# Reading a Nanobody Interface Through Its Mutations

Target, a phosphoglycerate mutase family protein from Peronosporaceae (possibly one domain of it): MAPHRQHSSQFQLQLDLINDSENKPRTIAQQLPPLSDGCSRLYLCRHGQTDYNMQRKLQGRGVNMPLNAEGVEQAKYLAKAMKDVPLSAIYSSSLKRAFQTADTVAQLHPKIEVQPFQEVEEMNFGQLEGHSMEMHEDQIHTMFKRWKQGEHNAAWPGGESPIDVVKRGVKKITELVSNTPPKEQVLMVTHGRFNKIVLAQMLHGELTHMTEIDQNNTCVNVIDFDHTTQTYRAMALNNMNHLPGPPSV

Starting binder, a nanobody, with both chains numbered sequentially: QVQLQESGGGLVQAGGSLRLSCAASGSILIGMNLGWYRQAPGKEREFVAGITFLGKTNYADSVKGRFTISRDNDTVYLQMNSLKPEDTAVYYCAARAPALGWGIEDVNYWGQGTQVTVSS

Predicted complex (target, then binder):
Amino acid sequence: MAPHRQHSSQFQLQLDLINDSENKPRTIAQQLPPLSDGCSRLYLCRHGQTDYNMQRKLQGRGVNMPLNAEGVEQAKYLAKAMKDVPLSAIYSSSLKRAFQTADTVAQLHPKIEVQPFQEVEEMNFGQLEGHSMEMHEDQIHTMFKRWKQGEHNAAWPGGESPIDVVKRGVKKITELVSNTPPKEQVLMVTHGRFNKIVLAQMLHGELTHMTEIDQNNTCVNVIDFDHTTQTYRAMALNNMNHLPGPPSV
Amino acid sequence: QVQLQESGGGLVQAGGSLRLSCAASGSILIGMNLGWYRQAPGKEREFVAGITFLGKTNYADSVKGRFTISRDNDTVYLQMNSLKPEDTAVYYCAARAPALGWGIEDVNYWGQGTQVTVSS
Repeated sequence: MAPHRQHSSQFQLQLDLINDSENKPRTIAQQLPPLSDGCSRLYLCRHGQTDYNMQRKLQGRGVNMPLNAEGVEQAKYLAKAMKDVPLSAIYSSSLKRAFQTADTVAQLHPKIEVQPFQEVEEMNFGQLEGHSMEMHEDQIHTMFKRWKQGEHNAAWPGGESPIDVVKRGVKKITELVSNTPPKEQVLMVTHGRFNKIVLAQMLHGELTHMTEIDQNNTCVNVIDFDHTTQTYRAMALNNMNHLPGPPSV
Repeated sequence: QVQLQESGGGLVQAGGSLRLSCAASGSILIGMNLGWYRQAPGKEREFVAGITFLGKTNYADSVKGRFTISRDNDTVYLQMNSLKPEDTAVYYCAARAPALGWGIEDVNYWGQGTQVTVSS
């Protein structure tokens, strides 16, 4: 039944119009100040959901899962949010889940083809790739403890350490952003652990707090680069306003 | 765990030159801005020179034209020419995230310092 005062179609129609406009989340682009002179803007995103995300399986460099149905929908919401941003380039990890997310955005930017890079692929979890987190709970806890204590060279057996990710990922992001002309904006779709590591290094200069940087599927981090001072500034972290409900895992 | 280690300090006559270097151990400085600061006896620590992760340099007015900062991977250098007695200080290597400023409160890692003494 319509609200207690709603006895006519006029009142119900007014409620429908209000609810429709009030239920539409504001995009990250609508919330940001204009890009400052001398700055470039990077939209650093995490890929949409895969079945391994739902199943809590370790999904690193050695796993090439596609987006699941929820992930495809998340990518469409991200694309809608980025539709009116004047992107000059779209980059991604070369892993399927990241490329599919980036390609969904690119379909609303018809002059841009996604440029994939291996250097921005997810951390390699080595022997743990594809296994449930519950299967290796003690080993994972021990590794995160070592990282929190400053042992950032500690790597998964057959895999990578946080420092390995910094060496390839921060270098590549720095190259791409520094070569982005002032006033231009670019998007890059990468991974959860990757983003935590590179954001910690770029914004804080150390990795012990990287786990404090949440990275939900299709989240948007907005980083401005000032070409004059050659400094980064975080304008948003883990923004999910493009999604209609609570963030997925 | 990160340790910055300076070398190259010493005693030199006015007008002379010294080259300081600083190497990191235990961590990686990729994507960080590097700099040199100094502290004379009884004075506050002050910025001397900085170099961004992309190689852009900045200098305090008091050393501009005489000092040159450079970097090579995880090593940062300070070439100090035309040294003056006023340059006498402990020189500190520093590393900071590019999202932070050049103030001393923004430095993530400090070196132990190396003494530079310029005699008249």

The structures and effects below are computed by a prediction model, not measured, and real binding may differ.

## Trial 1: L54I/P98I

How does L54I/P98I look for binding?

Poor: binding is predicted to deteriorate, so the starting design stays the incumbent. Leu54, in CDR2, lies against the target's Ser178, Phe225 and Gln230. Pro98, in CDR3, touches the target's Met202 and Tyr232 and shares a backbone-to-backbone hydrogen bond with Tyr232. The model settles neither isoleucine in a reliable position, so those contacts can no longer be counted on. Both replacements are still nonpolar, so a change of polarity is unlikely to be the cause. The two mutations came together, and their shares can't be separated.

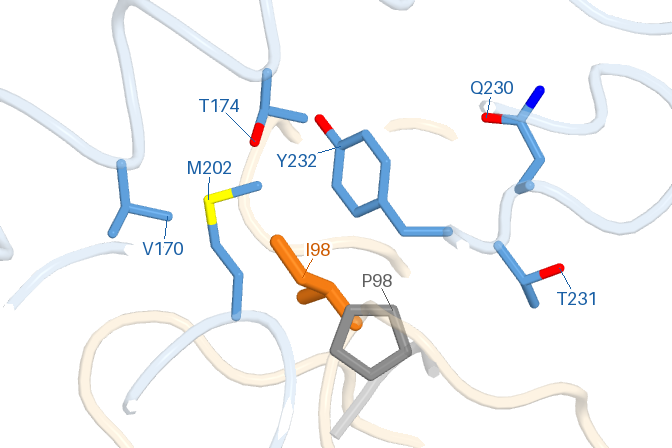
Close-up of P98I, with the old side chain gray, the new one orange and the target's residues, including Met202 and Tyr232, blue. Dashes in these pictures mark polar contacts in a single prediction; the text counts only contacts that most of the models share.

## Trial 2: L29F/N108Q

Good or bad for binding: L29F/N108Q?

Bad, according to the model, and the incumbent is unchanged. Leu29 in CDR1 makes only marginal contact with the target's Gln201. Asn108 in CDR3 does more, as its side chain hydrogen-bonds to the backbone of the target's His204. Neither new side chain is placed with confidence. Glutamine carries the same amide group as asparagine on a longer chain, so the extra length may cost that hydrogen bond, though L29F could also be to blame.

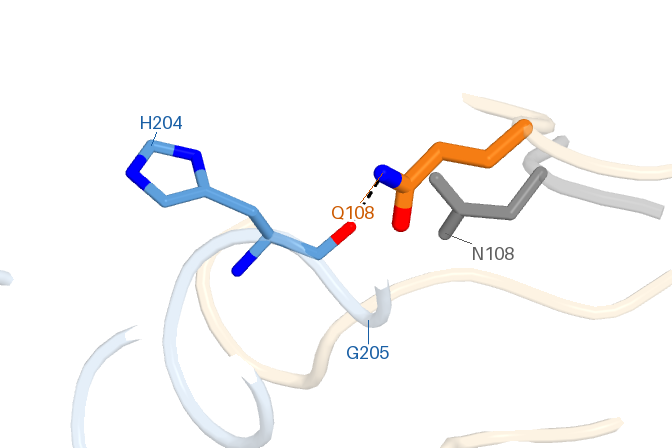
Close-up of N108Q, with the target's His204 and Gly205.

## Trial 3: A99S/G101L

Tighter or looser binding after A99S/G101L?

Tighter, the model predicts, and both mutations carry forward into a new incumbent. Both sit in CDR3. Ala99 only rests against the target's Leu203, whereas Ser99 keeps that contact and adds a side-chain hydrogen bond to Leu203's backbone. Gly101 has no steady contact with the target, while Leu101 reaches Thr229. Asn108 also gains contact with the target's Gly205. A plausible reason is that each new side chain offers the target something the old one lacked, but the trial doesn't show which matters more.

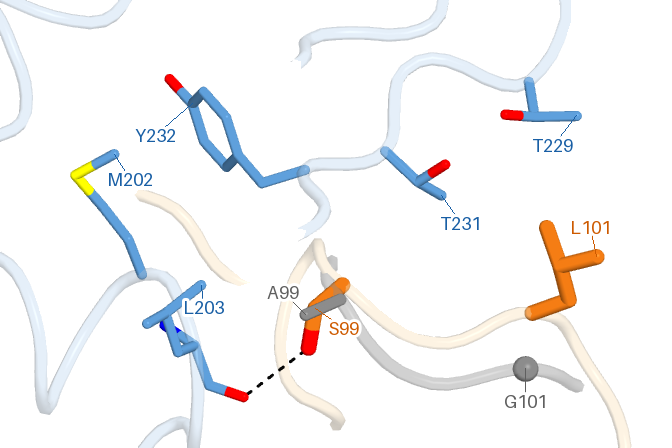
Close-up of A99S and G101L, with target residues including Leu203 and Thr229.

## Trial 4: F53W/L101N

What would you expect if F53W/L101N were applied to the binder and then tested against the target?

Expect much weaker binding, probably. The incumbent keeps Phe53 and Leu101. Phe53, in CDR2, lies against the target's Thr174 and Tyr232, while Leu101 touches Thr229. Both replacements lose any dependable placement. Tryptophan is bulkier than phenylalanine and may not fit here, but asparagine also swaps a nonpolar side chain for a polar one, and the pair can't be untangled.

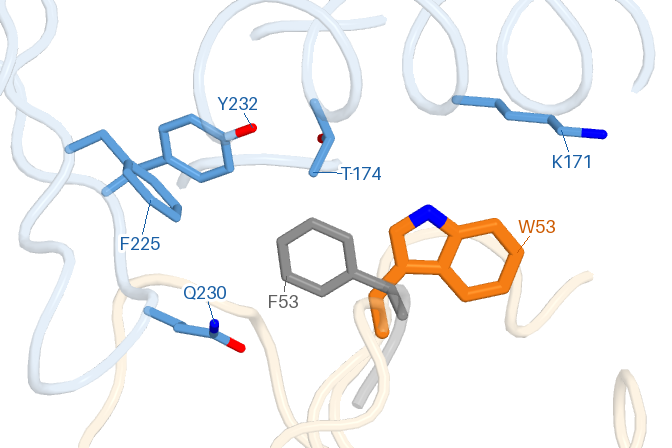
Close-up of F53W, with target residues including Thr174 and Tyr232.

## Trial 5: M32Y/P98L

If M32Y/P98L went into the binder, would the complex with the target be more or less stable?

More stable, by prediction, and both mutations join the incumbent. In CDR1, Met32 merely touches the target's Gly205; Tyr32 keeps that contact and adds a side-chain hydrogen bond to Gly205's backbone. In CDR3, Leu98 retains proline's contacts with Met202 and Tyr232 and its hydrogen bond with Tyr232, and gains a second backbone-to-backbone hydrogen bond, with Met202. There is some reshuffling too: the backbone hydrogen bond to the target's Gln201 passes from Ile30 to Gly31, and Ile30 loses its contact with Lys167. Tyrosine's polar hydroxyl probably helps, but its share can't be told apart from leucine's.

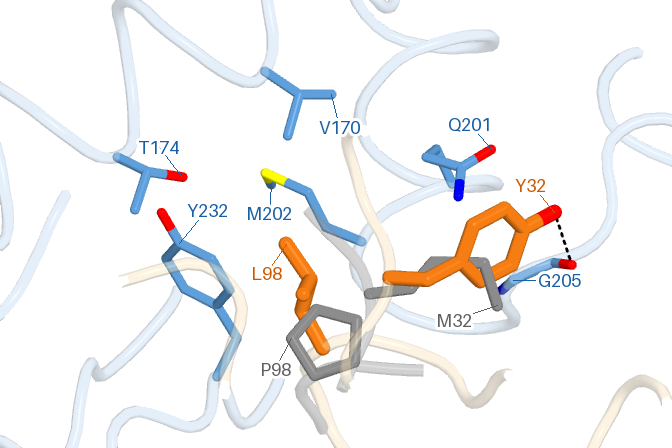
Close-up of P98L and M32Y, with target residues including Met202, Gly205 and Tyr232.

## Trial 6: G31L

How does G31L look for binding?

Very poor: binding is predicted to deteriorate sharply, and Gly31 stays. This CDR1 residue has no side chain, and its contribution is a backbone hydrogen bond to the target's Gln201. With leucine there, the model no longer places the residue confidently. The likely problem is bulk at a position where the incumbent has none.

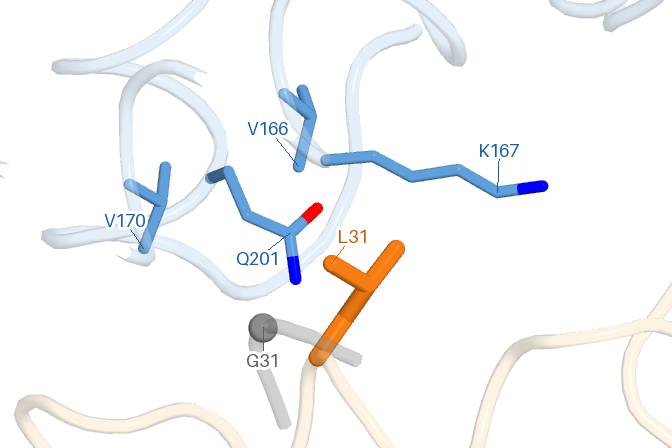
Close-up of G31L, with the target's Val166, Lys167, Val170 and Gln201.

## Trial 7: L98F

Good or bad for binding: L98F?

Bad, and by a wide margin in the model's estimate, so Leu98 stays. The contacts at this CDR3 position would suggest otherwise. Phe98 keeps both backbone hydrogen bonds, with the target's Met202 and Tyr232, still touches both residues, and adds contact with Val170. The one visible loss is elsewhere: the binder's Gln1 gives up a backbone-to-backbone hydrogen bond with the target's Gly150. That hardly seems enough to explain so large a drop. Phenylalanine's greater size may impose a strain that a list of contacts doesn't reveal.

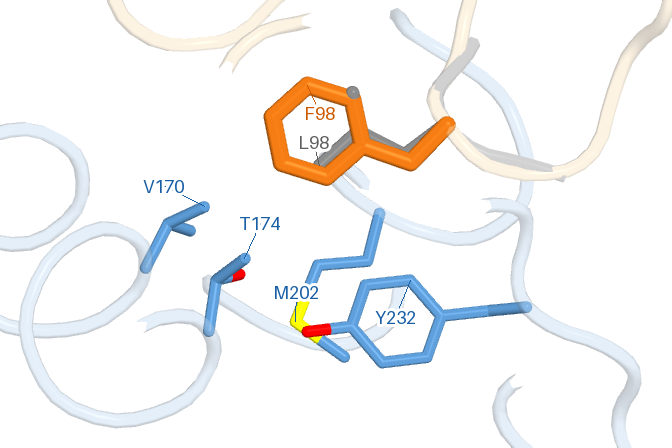
Close-up of L98F, with the target's Val170, Thr174, Met202 and Tyr232.

## Trial 8: L34M/F53L

Tighter or looser binding after L34M/F53L?

Tighter, on the model's reckoning, and the incumbent takes up both mutations. Position 34, in CDR1, has no steady contact with the target before or after. In CDR2, Phe53 touches the target's Lys171 and Thr174, while the smaller Leu53 keeps only Thr174. Ile30 picks up contact with Lys171 instead. Contacts are merely traded, so they don't clearly explain the gain, nor do they say which mutation brings it.

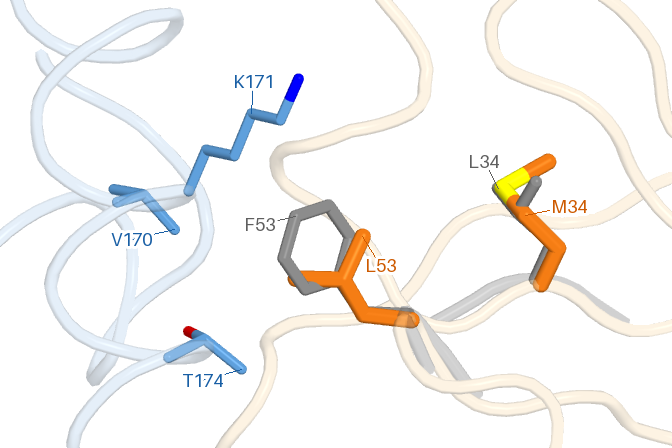
Close-up of F53L and L34M, with the target's Val170, Lys171 and Thr174.

## Trial 9: L54V/S99Y

What would you expect if L54V/S99Y were applied to the binder and then tested against the target?

Expect far weaker binding, in all likelihood; the incumbent stands. Leu54 now lies against the target's Thr174 and Gln230. Ser99 touches Leu203, hydrogen-bonds to its backbone through the side chain, and pairs backbone to backbone with Met202. Neither valine nor tyrosine finds a trustworthy position. Tyrosine is much larger than serine and may not fit so close to the target, although L54V could share the blame.

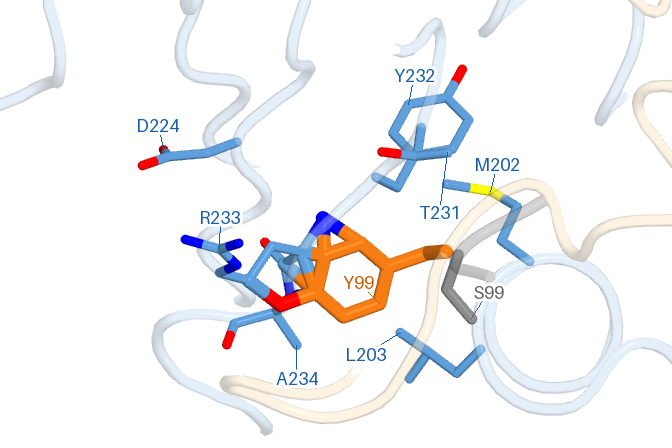
Close-up of S99Y, with target residues including Met202 and Leu203.

## Trial 10: L101I

If L101I went into the binder, would the complex with the target be more or less stable?

Less stable, the model suggests, so Leu101 remains. In CDR3, Leu101 rests against the target's Thr229, and Ile101 has no steady contact at all. Leucine and isoleucine are equally greasy and equal in size, so the difference probably lies in shape: isoleucine branches closer to the backbone. Here the mutation stands alone, so the predicted loss belongs to it.

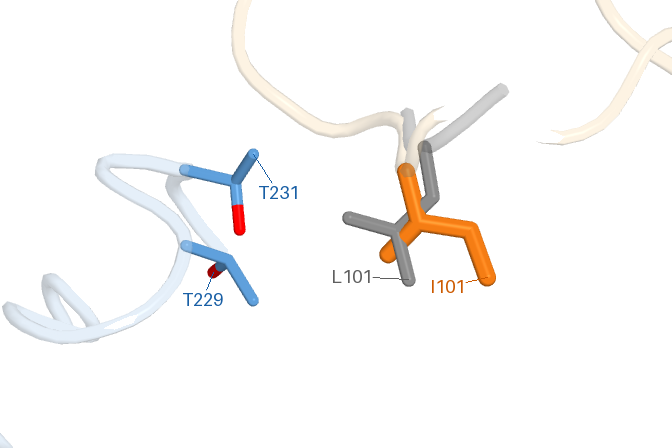
Close-up of L101I, with the target's Thr229 and Thr231.

## Trial 11: E105G

How does E105G look for binding?

Poor: binding is expected to weaken, and the incumbent keeps Glu105. This CDR3 residue has no steady contact with the target, and neither does its glycine replacement, so direct contacts explain nothing. Glycine is the most flexible residue, and it may leave the loop less well held.

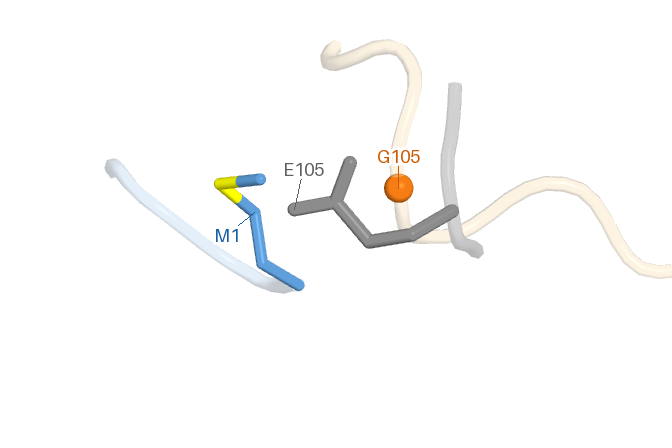
Close-up of E105G, with the target's Met1.

## Trial 12: N33Q/L100Y

Good or bad for binding: N33Q/L100Y?

Bad, with a large predicted loss, and neither mutation is kept. Asn33 in CDR1 sits at the fringe of the target's Gln230 and Thr231, and Leu100 in CDR3 at the fringe of Thr231. Both replacements are larger, and the model is unsure where to put either. Crowding is a reasonable guess, but such slight starting contacts don't account for the size of the drop.

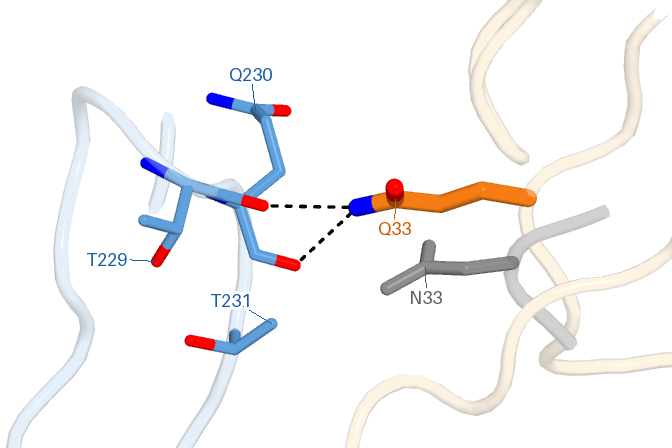
Close-up of N33Q, with the target's Thr229, Gln230 and Thr231.

## Trial 13: G31L/S99M

Tighter or looser binding after G31L/S99M?

Much looser, by prediction, and the incumbent holds. This time Leu31 is placed confidently: it touches the target's Val166, Lys167, Val170 and Gln201 and keeps the backbone hydrogen bond to Gln201. Met99 still touches Leu203 and reaches Tyr232, but both of Ser99's hydrogen bonds, with Met202 and Leu203, disappear. Leu98 also loses its contact and its hydrogen bond with Met202. Methionine's nonpolar side chain can't readily replace serine's hydrogen bond, which may be part of the cost.

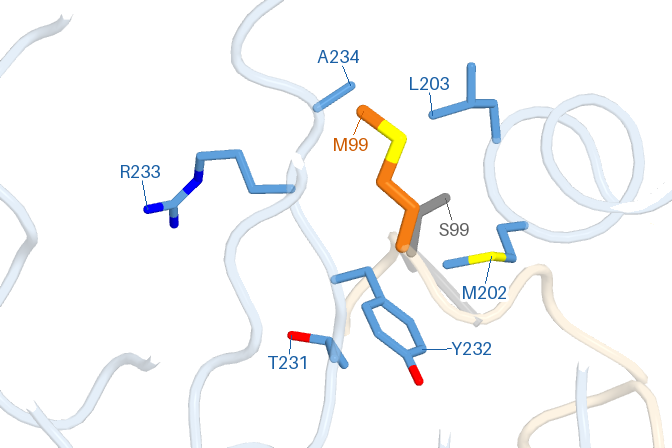
Close-up of S99M, with target residues including Met202, Leu203 and Tyr232.

## Trial 14: R96T

What would you expect if R96T were applied to the binder and then tested against the target?

Expect stronger binding, probably, with Thr96 entering the incumbent. Neither arginine nor threonine at this CDR3 position has a steady contact with the target. The only change at the interface is that Leu54 regains contact with the target's Phe225. That is too little to explain the result, though the mutation was made alone and the predicted gain is its own.

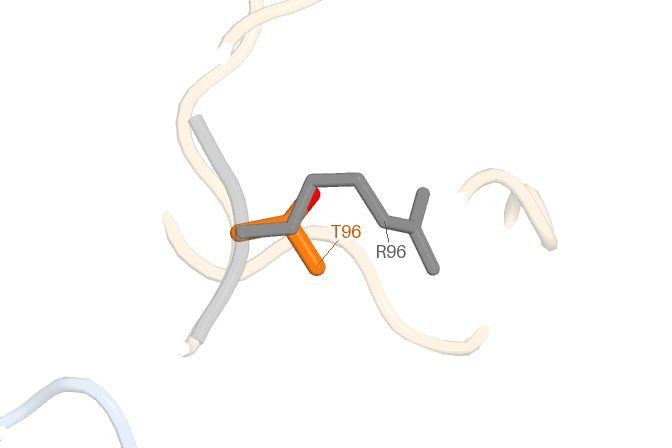
Close-up of R96T, where no target residue is close enough to be drawn.

## The final design

The last incumbent is the best overall, and it is predicted to bind far better than the start. It carries M32Y, L34M, F53L, R96T, P98L, A99S and G101L.

Final binder: QVQLQESGGGLVQAGGSLRLSCAASGSILIGYNMGWYRQAPGKEREFVAGITLLGKTNYADSVKGRFTISRDNDTVYLQMNSLKPEDTAVYYCAATALSLLWGIEDVNYWGQGTQVTVSS

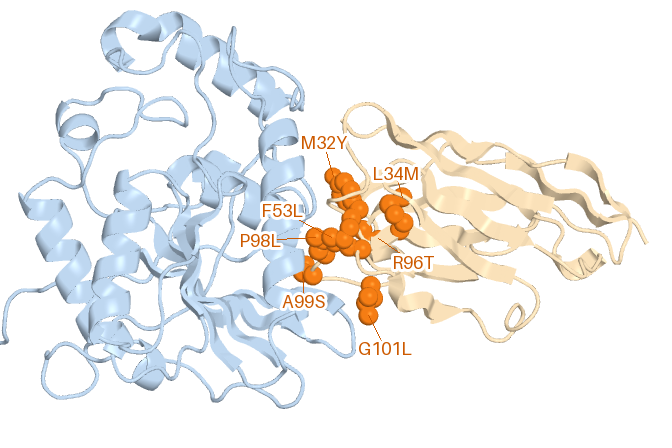
The whole final complex, with the target pale blue, the binder pale orange and the side chains that differ from the start shown as orange spheres.

## What this target wants from a binder

The predictions favor a CDR3 that follows the target's Met202 to Gly205 closely. Position 99 suits a small, polar serine; tyrosine and methionine both fared far worse, though each came with another mutation. Position 98 favors leucine, and phenylalanine alone was costly despite good contacts. Position 101 favors leucine over isoleucine, and Asn108 is best left in place, a lesson tempered by its joint trial.

In CDR1, Gly31 should stay free of a side chain, since leucine fared badly alone and again in company. Tyr32 appears useful for its hydrogen bond to Gly205. In CDR2, leucine at 53 and 54 is the modelled preference, against Thr174, Ser178, Phe225 and Gln230, but every trial there was a joint one. Thr52 and Lys56, which both hydrogen-bond to Gln230, were never varied.

Avoid adding bulk merely to gain contacts, and don't dismiss residues that touch nothing: E105G and R96T both shifted the prediction, in opposite directions.